# Edits to a minibinder against a winged helix-turn-helix protein

The target was a winged helix-turn-helix domain-containing protein from Hyphomicrobiales.

Target sequence: MVVANGKFAVLTGSEALLVQRLAEVFPRVLTKEAALDWLYQFAAEGEEPEIKIIDVFICKARKKLDPIGVRIDTLWGKGYALAVDQKPVIIREAA

Starting binder sequence: SSDQERRILSAMRDFLEAFRRLAEGEGSIEEASAAFSELASLIAGASDSTVLSVVRSFIAEAKRRGEPPALIALVVKMTLAVLEEKRQRRAQ

Folding the sequences together gives this model.
């Protein structure tokens, strides 16, 4: 759950974990390598996907976050960062 | 004002119901979003102490009604998130 600008978005799976990490490092850039390591830190050897999967999850997150005014910038050759005036509030669903 | 408090409390109930229906597959994200937007609008016009007082009343009422603790906690966390965002804007 992401709360911003008096609105909320429901994120699931890898997109939720990725956005949580973007918020944790905000305002700094999250490199695609760091994002991949974060998402797949428990993956079995040889089961890590290609780094381009990060671009897919960012695309999915943008579709849900753009309507609530939370932007994600692409920084060429570096990675992604939240482009917001204020850090959005992340609410984890688990007990 | 007691009228402002009653409106916020009512908006928290409406959001709880809308989100519960969404979680049960009986409602929609659009319904829950509309209820949340109304709550957020009312919070924007209220002092922090007013909102916190209403949150305490909401918790007590929801517990008496037997609402699931996880749902109560979620509604409260989302309400406090709106308040936190408001505080961050003032600090900038």
């Amino acid at each position: 759950m992401v709360v911003a600008n008096g609105k909320f978005a429901v994120l699931t799976g890898s997109e939720a974990l990725l956005v949580q990490r973007l918020a944790e490092v905000f305002p700094r850039v999250l490199t695609k390598e760091a994002a991949l390591d974060w998402l797949y830190q428990f993956a079995a050897e040889g089961e890590e996907p290609e780094i381009k999967i990060i671009d897919v999850f960012i695309c999915k997150a943008r579709k849900k976050l753009d309507p609530i005014g939370v932007r994600i910038d692409t920084l060429w050759g570096k990675g992604y960062a939240l482009a917001v005036d204020q850090k959005p509030v992340i609410i984890r669903e688990a007990a | 004002s007691s009228d402002q408090e009653r409106r916020i409390l009512s908006a928290m109930r409406d959001f709880l119901e809308a989100f519960r229906r969404l979680a049960e597959g009986e409602g929609s994200i659009e319904e829950a979003s509309a209820a949340f937007s109304e709550l957020a609008s009312l919070i924007a016009g209220a002092s922090d102490s007013t909102v916190l007082s209403v949150v305490r009343s909401f918790i007590a009422e929801a517990k008496r009604r037997g609402e699931p603790p996880a749902l109560i906690a979620l509604v409260v966390k989302m309400t406090l998130a709106v308040l936190e965002e408001k505080r961050q804007r003032r600090a900038q």

All structures, and every gain, loss or neutral effect described here, were computed rather than measured.

## Round 1: A32E/F36Y/Q88F/R89S

For the binder carrying A32E/F36Y/Q88F/R89S, predicted association with the target was strongly disfavored relative to the starting design, the initial baseline. In that design, helix 2 placed Ala32 against target Phe8 and Phe36 against target Val3, Gly6, Lys7 and Phe8. On binder helix 4, Gln88 grazed the target and Arg89 hydrogen-bonded to target Asn5. The variant could not be placed reliably. A charge and a hydroxyl beside target Phe8 may have been costly to bury, but no edit was isolated.

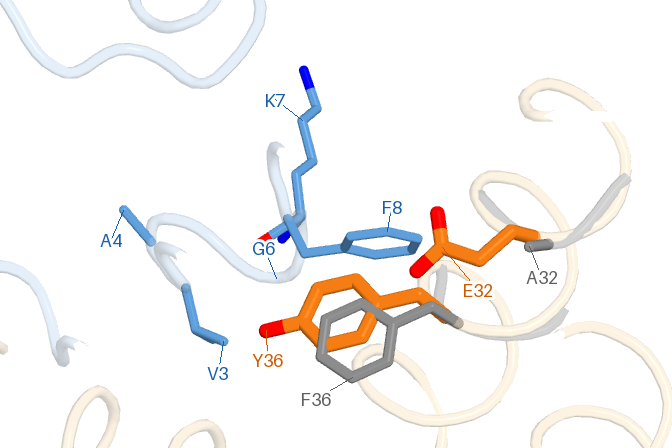
F36Y and A32E overlaid on the baseline pose, with old side chains gray, new ones orange, and target residues, including Val3 and Phe8, blue. The close-ups each come from a single predicted structure, whose polar contacts are dashed; only those that persist from model to model count as bonds in the text.

## Round 2: E85K

Given E85K, the variant was expected to fall far short of the baseline in binding the target. Binder Glu85, on helix 4, had rested against target Ala4 and hydrogen-bonded to the backbone of target Asn5 and Gly6. Lys85 instead bonded to the backbone of target Lys87 and touched target Val89. A lysine side chain cannot accept hydrogen bonds, which may explain why it lost its hold on the target's Asn5 loop.

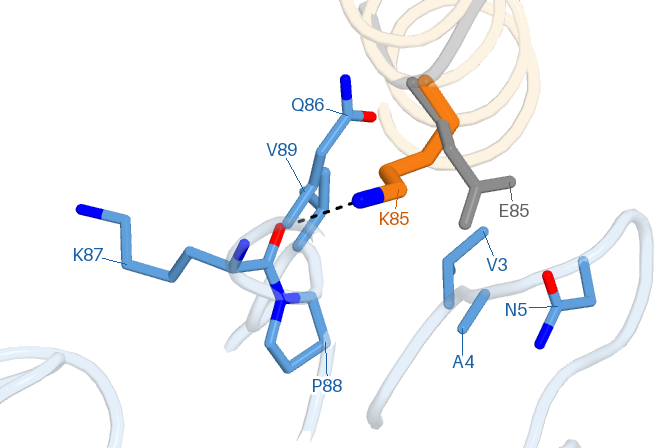
E85K among target Ala4, Asn5, Lys87 and Val89.

## Round 3: F19E/F36Y/A40L/Q92R

F19E/F36Y/A40L/Q92R gave a much poorer predicted binder than the baseline. Binder Phe19, on helix 1, had covered target Met1 and Phe8, while binder Phe36 and Ala40 both met target Gly6. The binder's terminal Gln92 made only glancing contact. No dependable complex emerged for the variant. Added polarity over a hydrophobic patch and crowding at the glycine were both plausible causes.

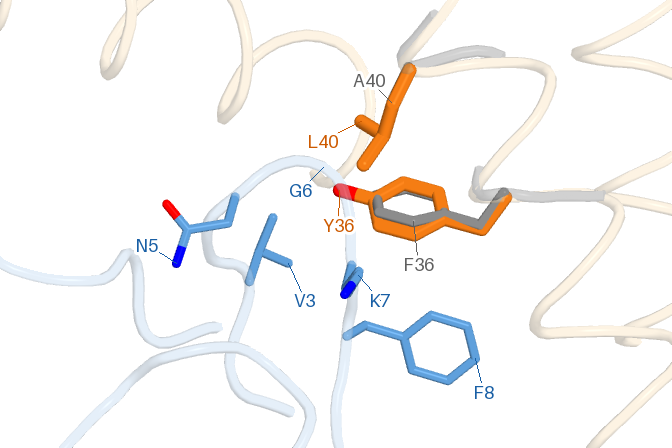
F36Y and A40L overlaid on the baseline pose near target Val3, Gly6 and Phe8.

## Round 4: F36S/K77F/M78I/R89N

With F36S/K77F/M78I/R89N, modelled association was strongly disfavored relative to the baseline. On binder helix 4, Lys77 had lain against target Ile91, and Met78 against target Met1, Phe8 and Ile91. The variant's position on the target was unresolved. Serine removed the broad aromatic surface of binder Phe36, and branched isoleucine may have fitted less well than flexible methionine, although the edits at binder Lys77 and Arg89 could also have contributed.

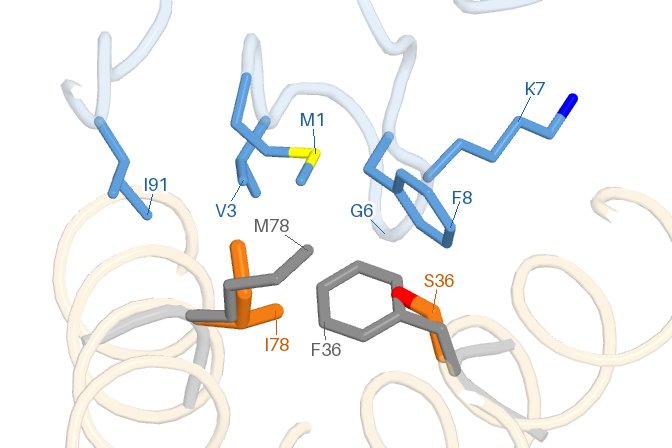
M78I and F36S overlaid on the baseline pose near target Met1, Val3, Phe8 and Ile91.

## Round 5: F19L/I29L

Given F19L/I29L, the variant was expected to roughly equal the baseline in binding, and it was not kept. Binder Leu19 only brushed target Met1 and no longer reached target Phe8. Binder Leu29, on helix 2, preserved isoleucine's contact with that ring, while binder Ala32 lost its own. This part of the hydrophobic patch apparently tolerated lighter packing.

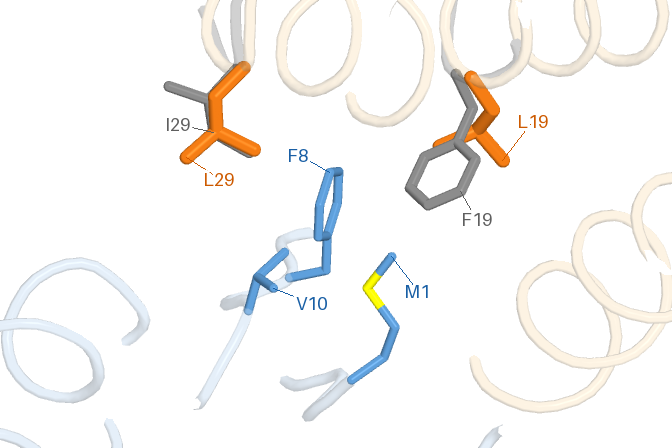
I29L and F19L beside target Met1, Phe8 and Val10.

## Round 6: E85Q

E85Q gave a better predicted binder than the baseline and was carried forward. Binder Gln85 retained the contact with target Ala4 and the bond to the Asn5 backbone, but exchanged the bond to target Gly6 for one to the backbone of target Lys87. Binder Gln88 also bonded to that Lys87 backbone, and binder Gln92 to target Gln86. An amide both donates and accepts hydrogen bonds, which probably let it bridge two target loops where glutamate and lysine each bonded to one.

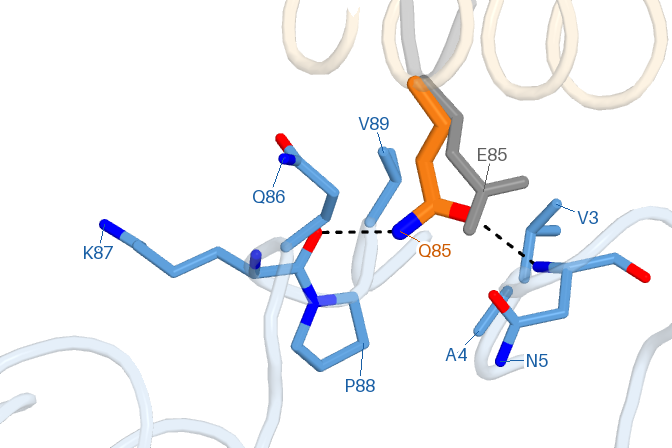
E85Q among target Ala4, Asn5, Gln86 and Lys87.

## Round 7: A23K/A73T

For the binder carrying A23K/A73T, computed association was on par with the new baseline, which stood. Neither alanine had steadily touched the target. Binder Lys23, on helix 1, formed a salt bridge with target Glu93, whereas binder Thr73 found no partner. The hydrogen bonds from binder Gln88 and Gln92 disappeared, possibly offsetting the new charge pair.

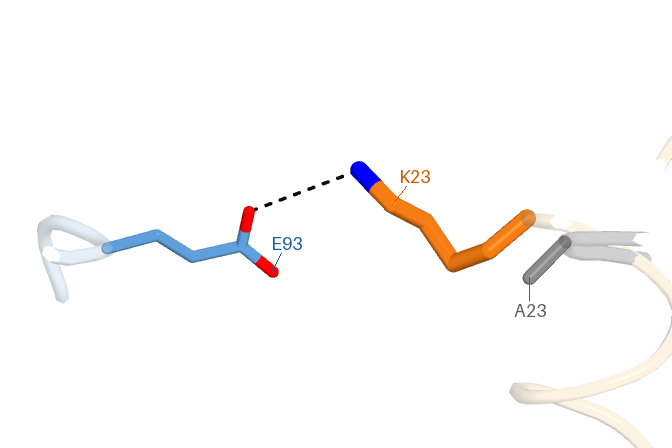
A23K with target Glu93.

## Round 8: A81Q

Given A81Q, the variant was expected to bind far more weakly than the baseline. Binder Ala81, on helix 4, had nestled against target Val3 and Val89, and glutamine left no reliably placed complex. The likely reason was that a methyl group suited the space by these valines, whereas a longer, polar side chain obstructed the helix's approach.

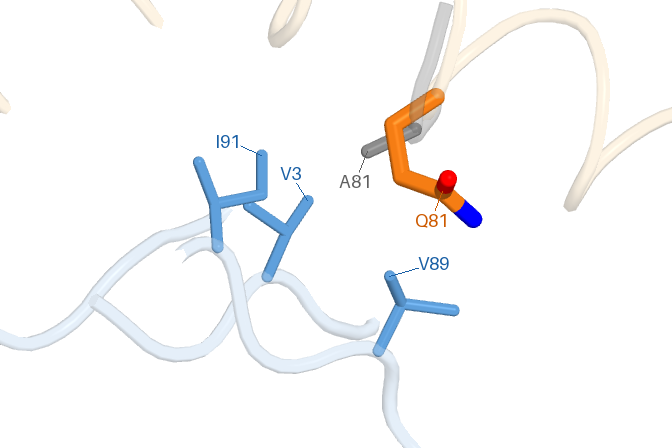
A81Q beside target Val3, Val89 and Ile91.

## Round 9: I43V

I43V left predicted binding on par with the baseline and was not adopted. Neither isoleucine nor the smaller valine at this helix 2 position made lasting contact with the target. Binder Arg89 lost its hydrogen bond to target Asn5, suggesting that this bond was dispensable.

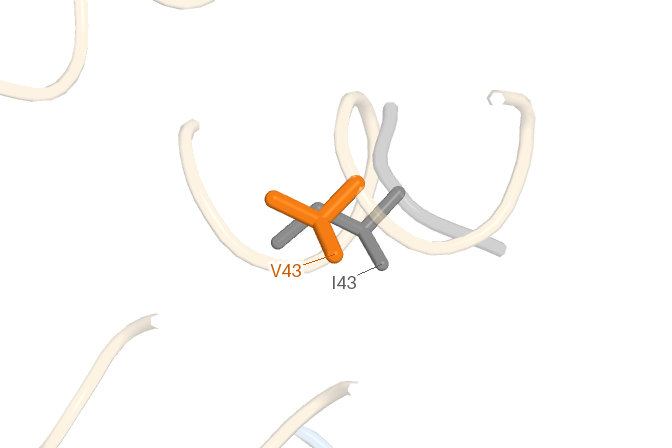
I43V, with no target residue near enough to be drawn.

## Round 10: L74K

With L74K, modelled association was comparable to that of the baseline, which was retained. On binder helix 4, the packing of Leu74 against target Met1 gave way to a salt bridge from Lys74 to target Glu93. The charge pair seemed to be a roughly even trade for the nonpolar contact.

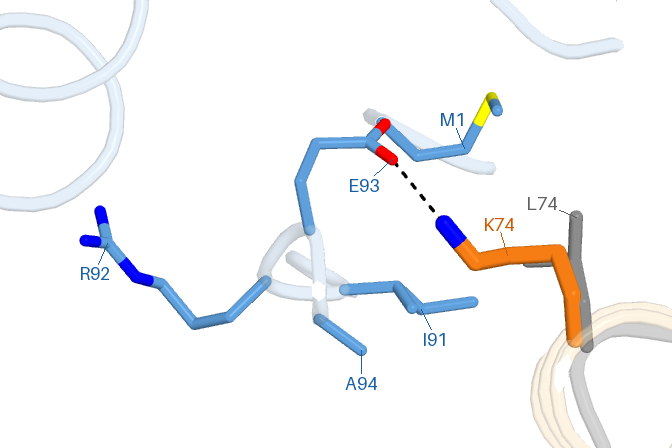
L74K near target Met1, Ile91 and Glu93.

## Round 11: I29D

Given I29D, the variant was expected to bind about as well as the baseline, and it was not kept. Binder Ile29 had touched target Phe8, but the shorter, charged Asp29 had no persistent partner. The bond from binder Arg89 to target Asn5 also lapsed. This tolerance suggested that position 29 was peripheral to the hydrophobic patch.

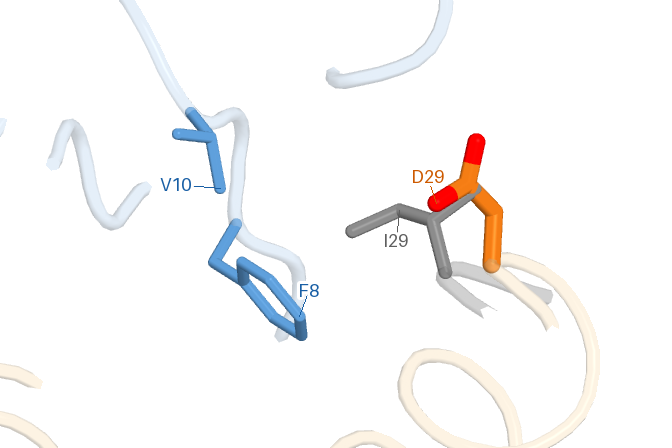
I29D near target Phe8 and Val10.

## Round 12: L16H/L22W/K63R/K77M

L16H/L22W/K63R/K77M yielded a better predicted binder, which became the baseline. On binder helix 1, the large ring of Trp22 reached target Val10, where Leu22 had made no steady contact. Binder Met77 packed against target Ile91 as lysine had, but without a charge. Binder positions 16 and 63 remained out of steady contact, and binder Arg89 lost its bond to target Asn5. Extra nonpolar packing was a plausible source of the gain, though the edits were not separated.

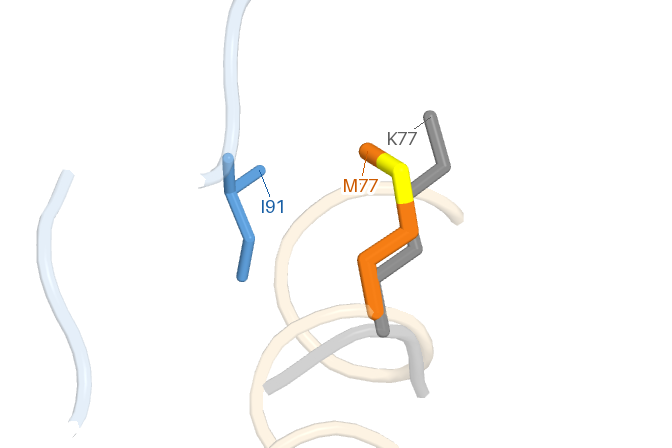
K77M with target Ile91.

## Round 13: F15L/E84Q/Q85R/R89K

For the binder carrying F15L/E84Q/Q85R/R89K, predicted association was strongly disfavored relative to the baseline. Binder Phe15, Glu84 and Arg89 had contacted target Phe8, Val89 and Gln86, respectively, and binder Gln85 had linked two target loops. The variant had no trustworthy placement. Arginine at 85, like lysine earlier, could not reproduce the amide's bonding, but the other edits may have shared responsibility.

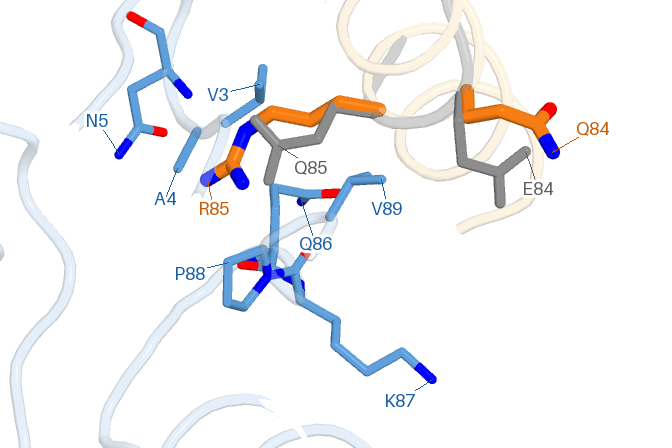
Q85R and E84Q overlaid on the baseline pose near target Ala4, Asn5, Lys87 and Val89.

## Round 14: H16L/M77K

Given the reversions H16L/M77K, the variant was expected to roughly match the baseline in binding, so His16 and Met77 stayed. Binder position 16 had no steady contact either way, and both side chains at 77 packed against target Ile91. By elimination, the gain in round 12 probably came from L22W or K63R, with the new tryptophan contact the more direct explanation.

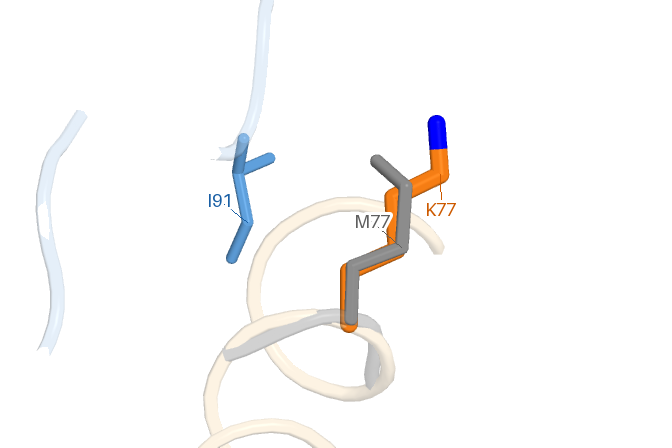
M77K with target Ile91.

## Round 15: I29V/M77F/Q85I/Q92K

I29V/M77F/Q85I/Q92K gave a poorer predicted binder than the baseline. Binder Val29 and Phe77 still met target Phe8 and Ile91, respectively. Binder Ile85 packed against target Val3 and Val89 but lacked glutamine's hydrogen bonds, and binder Lys92 kept the bond to the target Asp85 backbone while losing that to Gln86. Elsewhere, binder Ser37 gained a bond to the target Gly6 backbone, and binder Phe19 parted from target Phe8. The new contacts apparently did not repay these losses, though no single edit could be blamed.

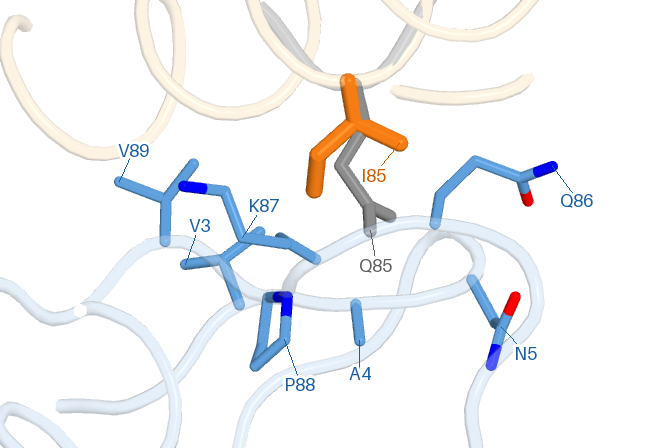
Q85I among target Val3, Asn5, Lys87 and Val89.

## Round 16: S10A/A23K

With S10A/A23K, computed association was favored over the baseline, and both helix 1 edits were carried forward. Binder Lys23 added a salt bridge to target Glu93, against which binder Leu74 now also packed. Binder position 10 made no steady contact before or after, although alanine generally stabilizes helices better than serine. Because A23K/A73T had been neutral, the gain may have depended on the accompanying edit or the changed baseline.

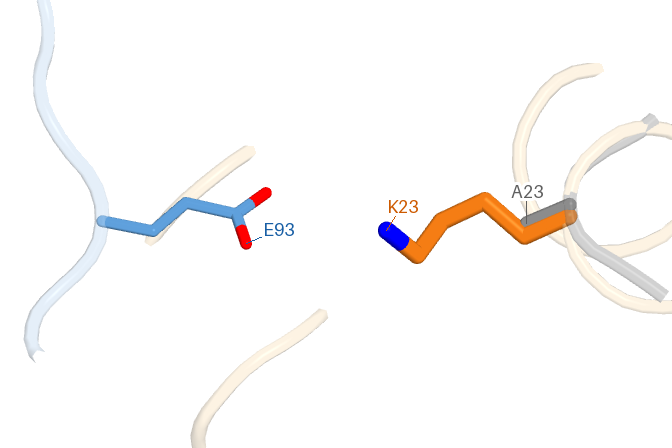
A23K beside target Glu93.

## Round 17: F19Y/A40Q

Given F19Y/A40Q, the variant was expected to fall far short of the baseline in binding. Binder Tyr19 kept the contact with target Met1 and hydrogen-bonded to target Glu93, but left target Phe8. Binder Gln40 touched target Gly6, as alanine had. The contacts alone did not explain so large a drop, since Leu19 had also left Phe8 without an evident cost. Extra bulk at 40 or an awkwardly placed hydroxyl at 19 were possible causes.

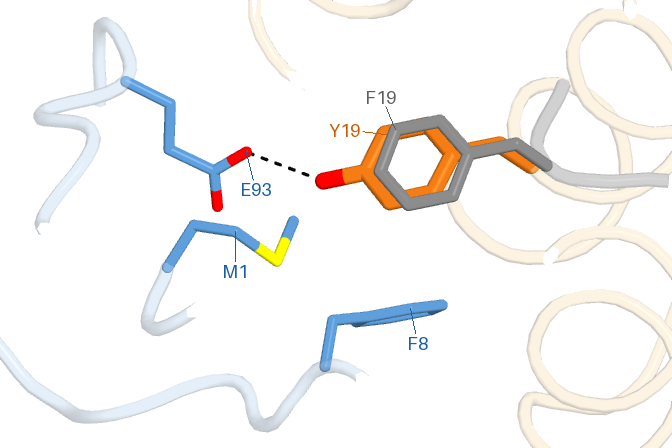
F19Y near target Met1, Phe8 and Glu93.

## Final design: S10A/L16H/L22W/A23K/K63R/K77M/E85Q

The best design was that of round 16, which retained the edits of rounds 6 and 12. It was predicted to bind far better than the starting design, with a confidently modelled interface.

Final binder sequence: SSDQERRILAAMRDFHEAFRRWKEGEGSIEEASAAFSELASLIAGASDSTVLSVVRSFIAEARRRGEPPALIALVVMMTLAVLEQKRQRRAQ

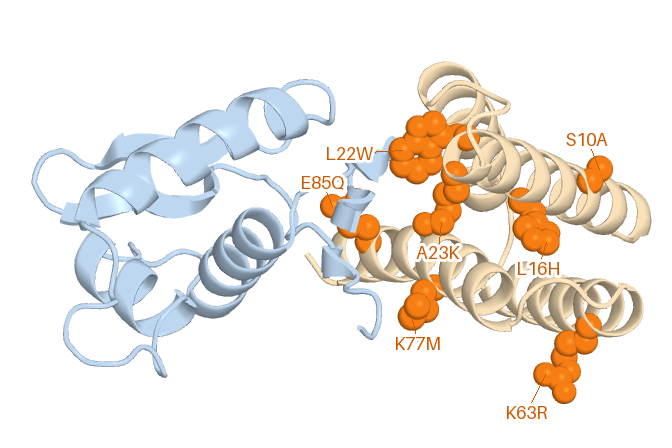
The final complex, with the target pale blue, the binder pale orange, and side chains that differ from the start as orange spheres.

## What the predictions favored

The predictions favored a nonpolar binder face over target Met1, Val3, Phe8, Val89 and Ile91. Binder Phe36 and Met78 made the broadest packing contacts, supported by Phe15 and Phe19, while Trp22 extended the face to target Val10. Every variant that altered binder Phe15, Phe36 or Met78 fared far worse, although always with other edits present. Binder positions 29, 74 and 77 were more permissive.

The clearest preferences were on binder helix 4: a small alanine at 81, and a neutral glutamine at 85 bonding to the backbones of target Asn5 and Lys87. Binder Gln88 and Gln92 extended that polar network. A lysine at binder position 23 paired with target Glu93, though a salt bridge there did not guarantee a predicted gain.

The predictions argued against a long polar side chain at binder position 81 and a positive charge at 85. Less certainly, since the evidence came from combined edits, they also disfavored a nonpolar residue at 85, added polarity at 36, and enlarging binder Ala40 opposite target Gly6.